The target is TauB, the taurine import ATP-binding protein of Pseudomonas syringae pv. tomato: MALLQLEGIGAHYPGAAAPVLENINLSLGPQQLLVALGPSGSGKTSLLNLIAGFVTPSGGRITLDGSAVEGPGAERGVVFQDNALLPWQDVLANVAFGLELAGVSRSEREAKAREMLALVDLIGFEQRRIWELSGGQRQRVGLARALAADPRILLMDEPFGALDAFTREQMQELLLQVWQRTAKPVFLITHDIEEAVFLATDLILLAPDPGRIAQHLQLDFGRRYSAGESARAIKSDPGFIETREQVLASVFAQRAGEQRA

The starting design is a 78-residue minibinder: MELEEALKRLDEALDNYVKTGDVKYLQEIIDILMEMGRGLYIYVIFIQIAYKKGKDKEKIKKIVEEIKKRLKEYEKKR

Predicted structure:
């Protein structure tokens, strides 16, 4: 069971006029898919970078299962919009690469990589080259690569932002299926309001100047999908539509400036 | 930073790390990758895995050389 905790987290980069994030308190545990939504400059990316260990907080502490996060580590699997797959290696070798570096035998790492490819619906793609893949297939490989190291949590930064609408919807559904099967906590940032409402069990709205949690919603649309309800039925539900519109209005209210200059 | 500057700095830091084993050059490689872009953060994780296992110089050299090939291919395709 993985539990990520942020306690009083602040981020103030040297030379900056103001902190990027202030007093962030957040937890993420089993069966949660937490989505952070907010306008440009709200600190979404900084928050993910702190959790990933790429940046050290200026205040507060971040723990995973009670142990301090002190830099990047494989226990936090990261999926980016551009996953920087190794184009000179086939799909299987890409998925297995972290295990290869960790000294896992060829037979073990290839078996694990094949298992992860099956999980993301890429059975039969093992020997494909990276340039032969569509954008959605590349994202599936990136997700499989992150999962192959058996991380305790997944961190996702605009993972579907470069995809067309149909492919994006397919990838959102795949994510929920993987989340259901693996039970791994997910922290995901996006600017896409419908995506956030559909996926999240926990949706946080970040406000800028400084980045802070303005609202925290608990939602169940992704759970309904994982329980067997069709995505079309969920997205046509008046409750989904109302929630999406309320979130949109909240994002606009944050930009309309309850802050004075 | 500019792509050509980053490639030059990676070469220099890698050569120095391979010659000396001094961790300051490994940290310089990591810093360059983190400055180049968020999509390269996975390679930072790979470098840290290789370093923690020991016998790391050849694996880190392989990782950096493969990163450089990727970066050069993207430059030519643009």
């Amino acid at each position: 069971m993985a539990l990520l905790q942020l306690e009083g987290i602040g981020a103030h980069y040297p030379g900056a006029a103001a902190p990027v994030l202030e007093n962030i308190n957040l937890s993420l545990g089993p069966q949660q898919l937490l989505v952070a939504l907010g306008p440009s400059g709200s600190g979404k990316t900084s928050l993910l970078n702190l959790i990933a260990g790429f940046v050290t907080p200026s205040g507060g502490r971040i723990t995973l299962d009670g142990s301090a996060v002190e830099g990047p580590g494989a226990e936090r699997g990261v999926v980016f919009q551009d996953n920087a797959l190794l184009p000179w290696q086939d799909v299987l070798a890409n998925v297995a690469f972290g295990l290869e570096l960790a000294g896992v035998s060829r037979s073990e790492r290839e078996a694990k990589a094949r298992e992860m490819l099956a999980l993301v619906d890429l059975i039969g793609f093992e020997q494909r080259r990276i340039w032969e893949l569509s954008g959605g297939q590349r994202q599936r490989v990136g997700l499989a690569r992150a999962l192959a190291a058996d991380p305790r949590i997944l961190l996702m930064d605009e993972p579907f932002g470069a995809l067309d609408a149909f492919t994006r919807e397919q990838m959102q559904e795949l994510l929920l299926q993987v989340w259901q099967r693996t039970a791994k906590p997910v922290f995901l940032i996006t600017h896409d309001i419908e995506e956030a409402v559909f996926l999240a069990t926990d949706l946080i709205l970040l406000a800028p100047d400084p980045g802070r949690i303005a609202q925290h919603l608990q939602l169940d649309f992704g759970r309904r999908y994982s329980a067997g309800e069709s995505a079309r039925a969920i997205k046509s539900d008046p409750g989904f539509i109302e929630t999406r519109e309320q979130v949109l209005a909240s994002v606009f209210a944050q930009r309309a400036g309850e802050q004075r200059a | 930073m500019e792509l050509e500057e980053a490639l030059k700095r990676l070469d220099e830091a890698l050569d120095n790390y391979v010659k000396t084993g001094d961790v300051k050059y490994l940290q310089e490689i990591i810093d360059i990758l983190m400055e180049m872009g968020r999509g390269l953060y996975i390679y930072v994780i790979f470098i840290q895995i290789a370093y923690k296992k020991g016998k790391d110089k050849e694996k880190i050299k392989k990782i950096v050389e493969e990163i450089k090939k990727r970066l050069k291919e993207y430059e030519k395709k643009r």

The binder's third helix lies across a largely hydrophobic site, including target F54, P72, F80, F97 and L101, while its fourth reaches target W88. Every structure and binding outcome here is computed, not measured. Each mutant is compared with the parent sequence, the best design so far.

## Positions 44 and 66

Do V to S at position 44 and E to R at position 66 diminish binding? Yes, greatly, the prediction says. Binder V44 packed against target P72, and binder E66 hydrogen-bonded to target W88. The mutant has no reliable docked structure, so the cause is unclear.

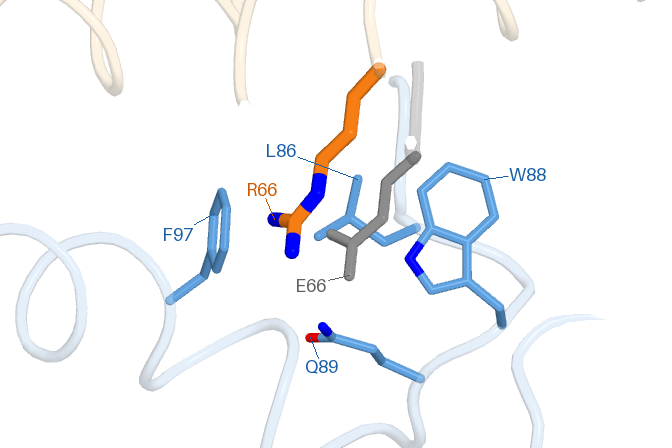
E to R at position 66 near target L86, W88 and F97, with the old side chain gray, the new orange and the target blue. Only one of the repeated predictions is pictured each time, with dashes for its possible hydrogen bonds; the text goes by what most predictions agree on, which may be fewer bonds.

## Positions 48 and 66

Should Q to R at position 48, with E to R at position 66, enter affinity maturation? No; predicted binding falls sharply. Binder Q48 rested on target P72, and again no convincing complex emerges. Suspicion falls on the shared charge reversal, though it is never tested alone.

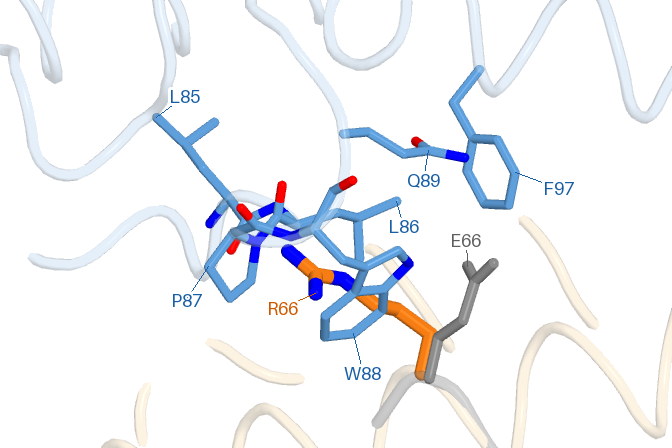
E to R at position 66, laid onto the earlier pose near target P87 and W88.

## Position 39

What does G to N at position 39 do to predicted binding? Improvement, and a large one. The glycine grazed target D82 and A84, and the asparagine makes no lasting contact. Nearby, binder Y41 gains a hydrogen bond to target A52's backbone. Replacing flexible glycine may steady the third helix. This becomes the parent sequence.

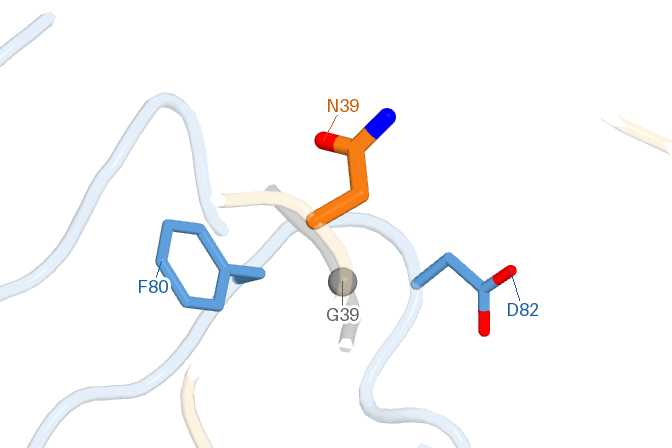
G to N at position 39, with target F80 and D82.

## Positions 46 and 70

Would F to Q at position 46 and R to F at position 70 compromise the binder's hold? Yes, the model expects so. Glutamine keeps phenylalanine's neighbors, target F97, G98 and L101, but brings a polar amide to a greasy patch. Binder F70 loses arginine's salt bridge to target D82 and hydrogen bond to target L85's backbone. Either could hurt.

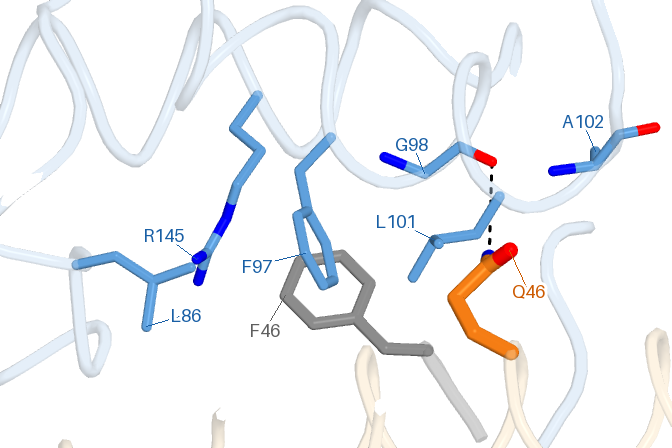
F to Q at position 46, with target F97, G98 and L101.

## Positions 41 and 44

With Y to I at position 41 and V to I at position 44, would the binder lose grip? Yes, its predicted grip loosens greatly. Binder I41 keeps target F54 and F80 but loses tyrosine's contacts with target A52, P72 and V78. Binder I44 adds target F54, apparently too little to compensate.

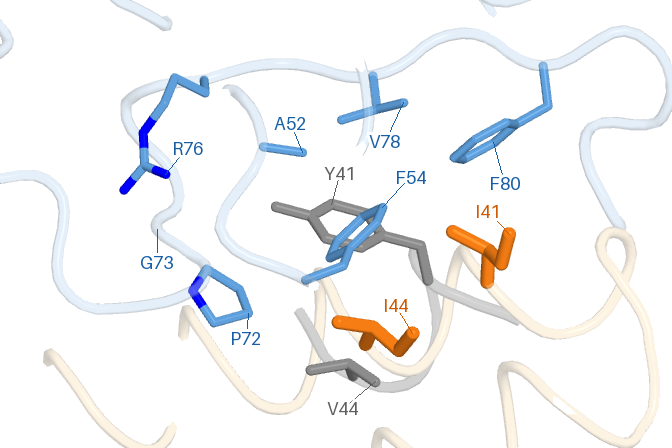
Y to I at position 41 and V to I at position 44, with target A52, F54, P72 and F80.

## Positions 45 and 46

True or false: with I to N at position 45 and F to W at position 46, the binder binds less well. True, far less well by prediction. Binder I45 packed on target P72, G73 and A74, whereas polar asparagine only brushes the surface. Tryptophan trades target G98 for R145 and may be too bulky.

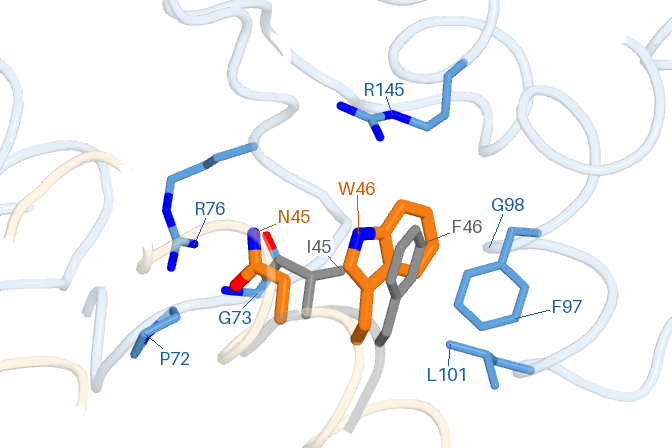
I to N at position 45 and F to W at position 46, with target P72, F97 and L101.

## Position 62

Does K to E at position 62 diminish binding? Yes, as modelled. Lysine lay against target W88, which shorter glutamate scarcely reaches. A negative charge may also sit poorly near target E100.

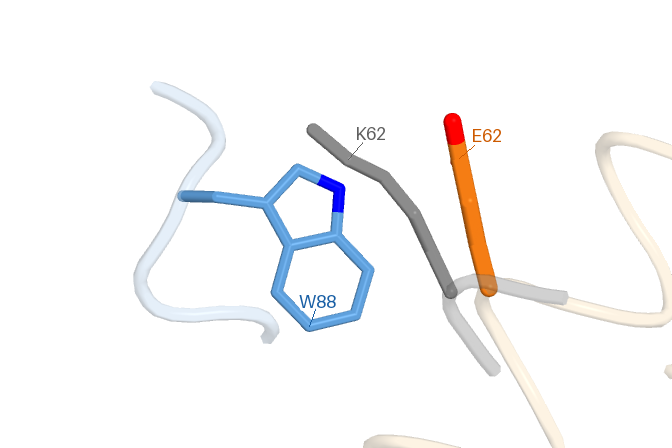
K to E at position 62, with target W88.

## Position 36

Does M to L at position 36 belong in affinity maturation? No; it badly undermines predicted binding. Neither residue holds a target contact, yet binder Y43 loses its hydrogen bond to target A84's backbone. The effect is presumably indirect, perhaps through the binder's own packing.

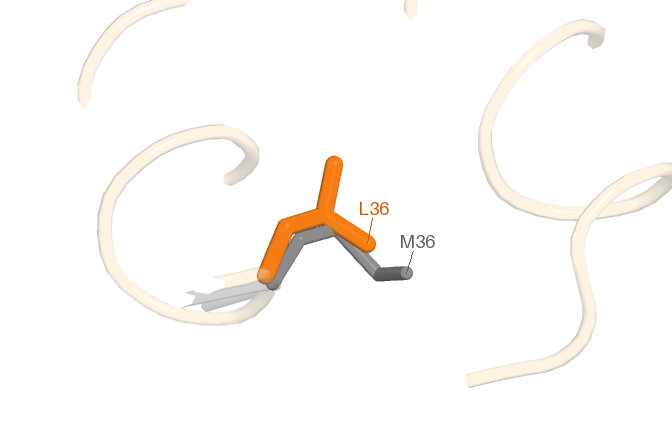
M to L at position 36, with no target residue close enough to draw.

## Position 46

What verdict describes predicted binding after F to Q at position 46 alone? Decline, a steep one. Without phenylalanine against target F97, G98 and L101, the binder finds no dependable placement. This isolated mutation suggests the patch needs a hydrophobic partner.

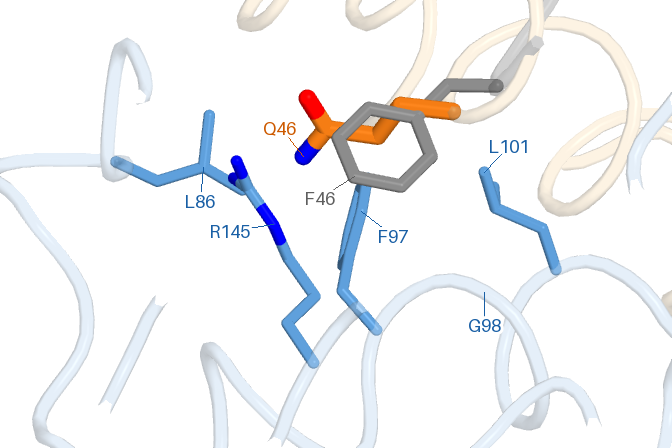
F to Q at position 46, laid onto the earlier pose near target F97 and L101.

## Positions 38 and 62

Would R to K at position 38 and K to Q at position 62 compromise the hold? Yes, severely, by prediction. Binder K38 keeps the salt bridge to target D157 but loses arginine's packing on target T45, N49, F54 and F80, so charge alone may not suffice. Binder Q62 also lets go of target W88.

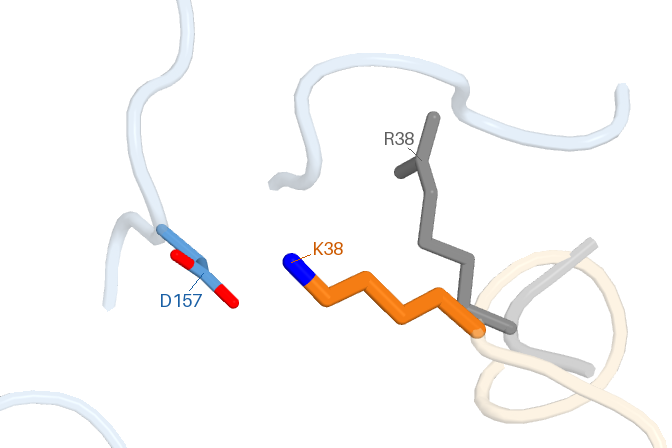
R to K at position 38 near target D157, with the old binder laid onto the new pose.

## Positions 14 and 54

Would L to A at position 14 and G to S at position 54 cost the binder grip? No, its predicted grip tightens. Neither old residue held the target, nor does the alanine, but serine hydrogen-bonds to target L101's backbone. The binder also shifts, bringing its V23 and L26 onto the target's E70–P72 loop. Credit cannot be divided, and both mutations join the parent sequence.

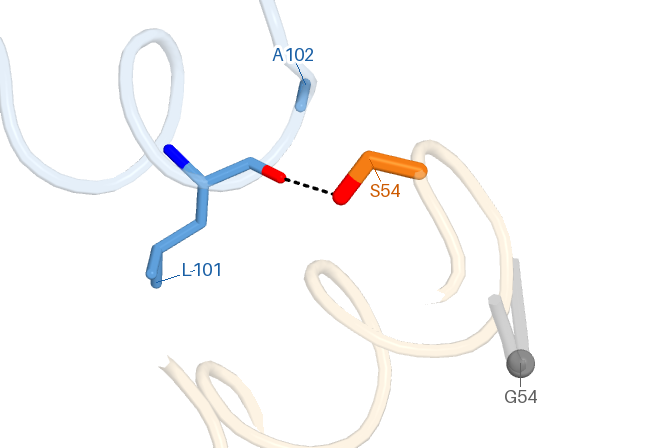
G to S at position 54 near target L101 and A102, with the old binder laid onto the new pose.

## Positions 27 and 41

True or false: Q to W at position 27 and Y to L at position 41 weaken binding. False; predicted binding improves. Tryptophan gives up glutamine's hydrogen bonds to target G53 and T56 and packs on target F54 and V55, where a broad ring plausibly suits. Binder L41 keeps target F54 but loses F80, while binder R38 gains a hydrogen bond to target N49. Both mutations carry forward.

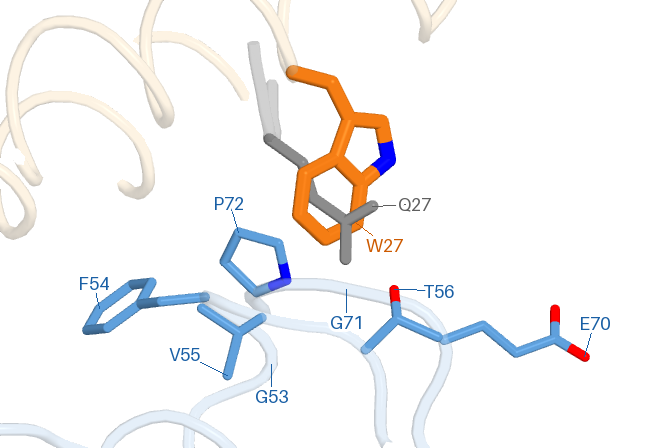
Q to W at position 27, with target G53, F54, V55 and T56.

## Positions 42 and 43

Is binding diminished by I to L at position 42 and Y to L at position 43? Yes, greatly in the prediction, which yields no trustworthy complex. Binder I42 only skimmed the target. Binder Y43 packed on target A84 and L86 and hydrogen-bonded to the former's backbone, which leucine's side chain cannot do.

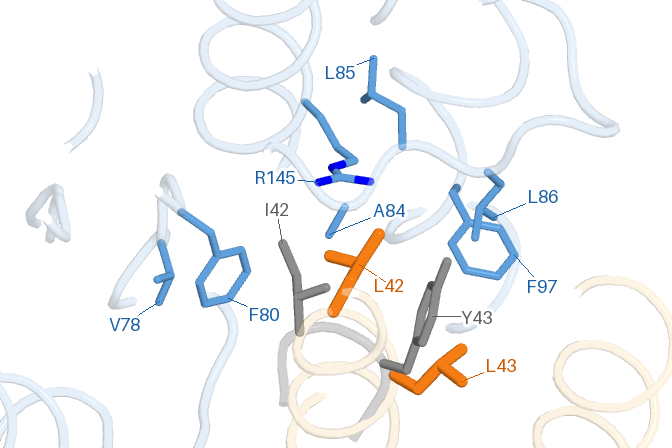
I to L at position 42 and Y to L at position 43, with target F80, A84 and L86.

## Positions 46 and 48

Should F to I at position 46 and Q to F at position 48 go into affinity maturation? No; computed binding drops sharply. Isoleucine keeps target F97, G98 and L101 but loses R145. Binder F48 replaces glutamine's hydrogen bond to target P72's backbone with packing alone. Either loss may matter.

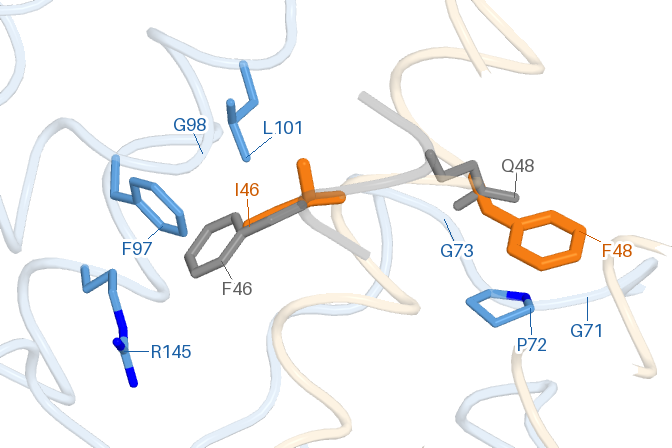
F to I at position 46 and Q to F at position 48, with target P72, F97 and R145.

## Positions 42 and 69

What effect do I to L at position 42 and K to R at position 69 have on predicted binding? None, or nearly so. Binder L42 now packs on target F80 and N83, and binder R69 just grazes target P87. The parent sequence stays. Since leucine is tolerated here, losing binder Y43 probably caused the earlier drop.

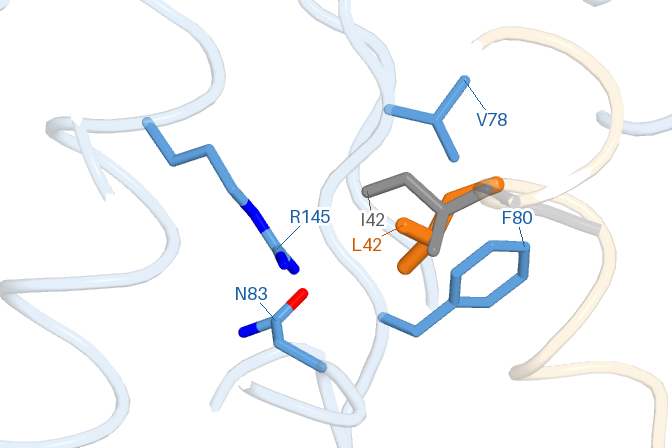
I to L at position 42, with target F80 and N83.

## What the target wants

The best design carries binder A14, W27, N39, L41 and S54, and its confidently modelled interface is predicted to bind far better than the start: MELEEALKRLDEAADNYVKTGDVKYLWEIIDILMEMGRNLLIYVIFIQIAYKKSKDKEKIKKIVEEIKKRLKEYEKKR

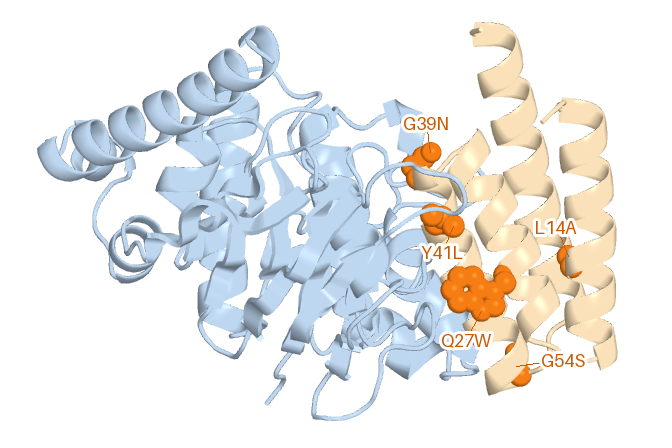
The final complex, with the target pale blue, the binder pale orange and changed side chains as orange spheres.

The predictions favor a hydrophobic center: binder F46 against target F97 and L101, binder I45 against target A74, and binder W27 and L41 against target F54. Around it, they favor binder R38 pairing with target D157, binder K62 and E66 beside target W88, and hydrogen bonds to the target's backbone from binder N39, Y43, Q48, S54 and R70. Many of these preferences rest on paired mutations.

The clearest things to avoid in the binder are glutamine at 46, glutamate at 62, leucine at 36 and a return to glycine at 39. Arginine at 66 and loss of the tyrosine at 43 also look risky.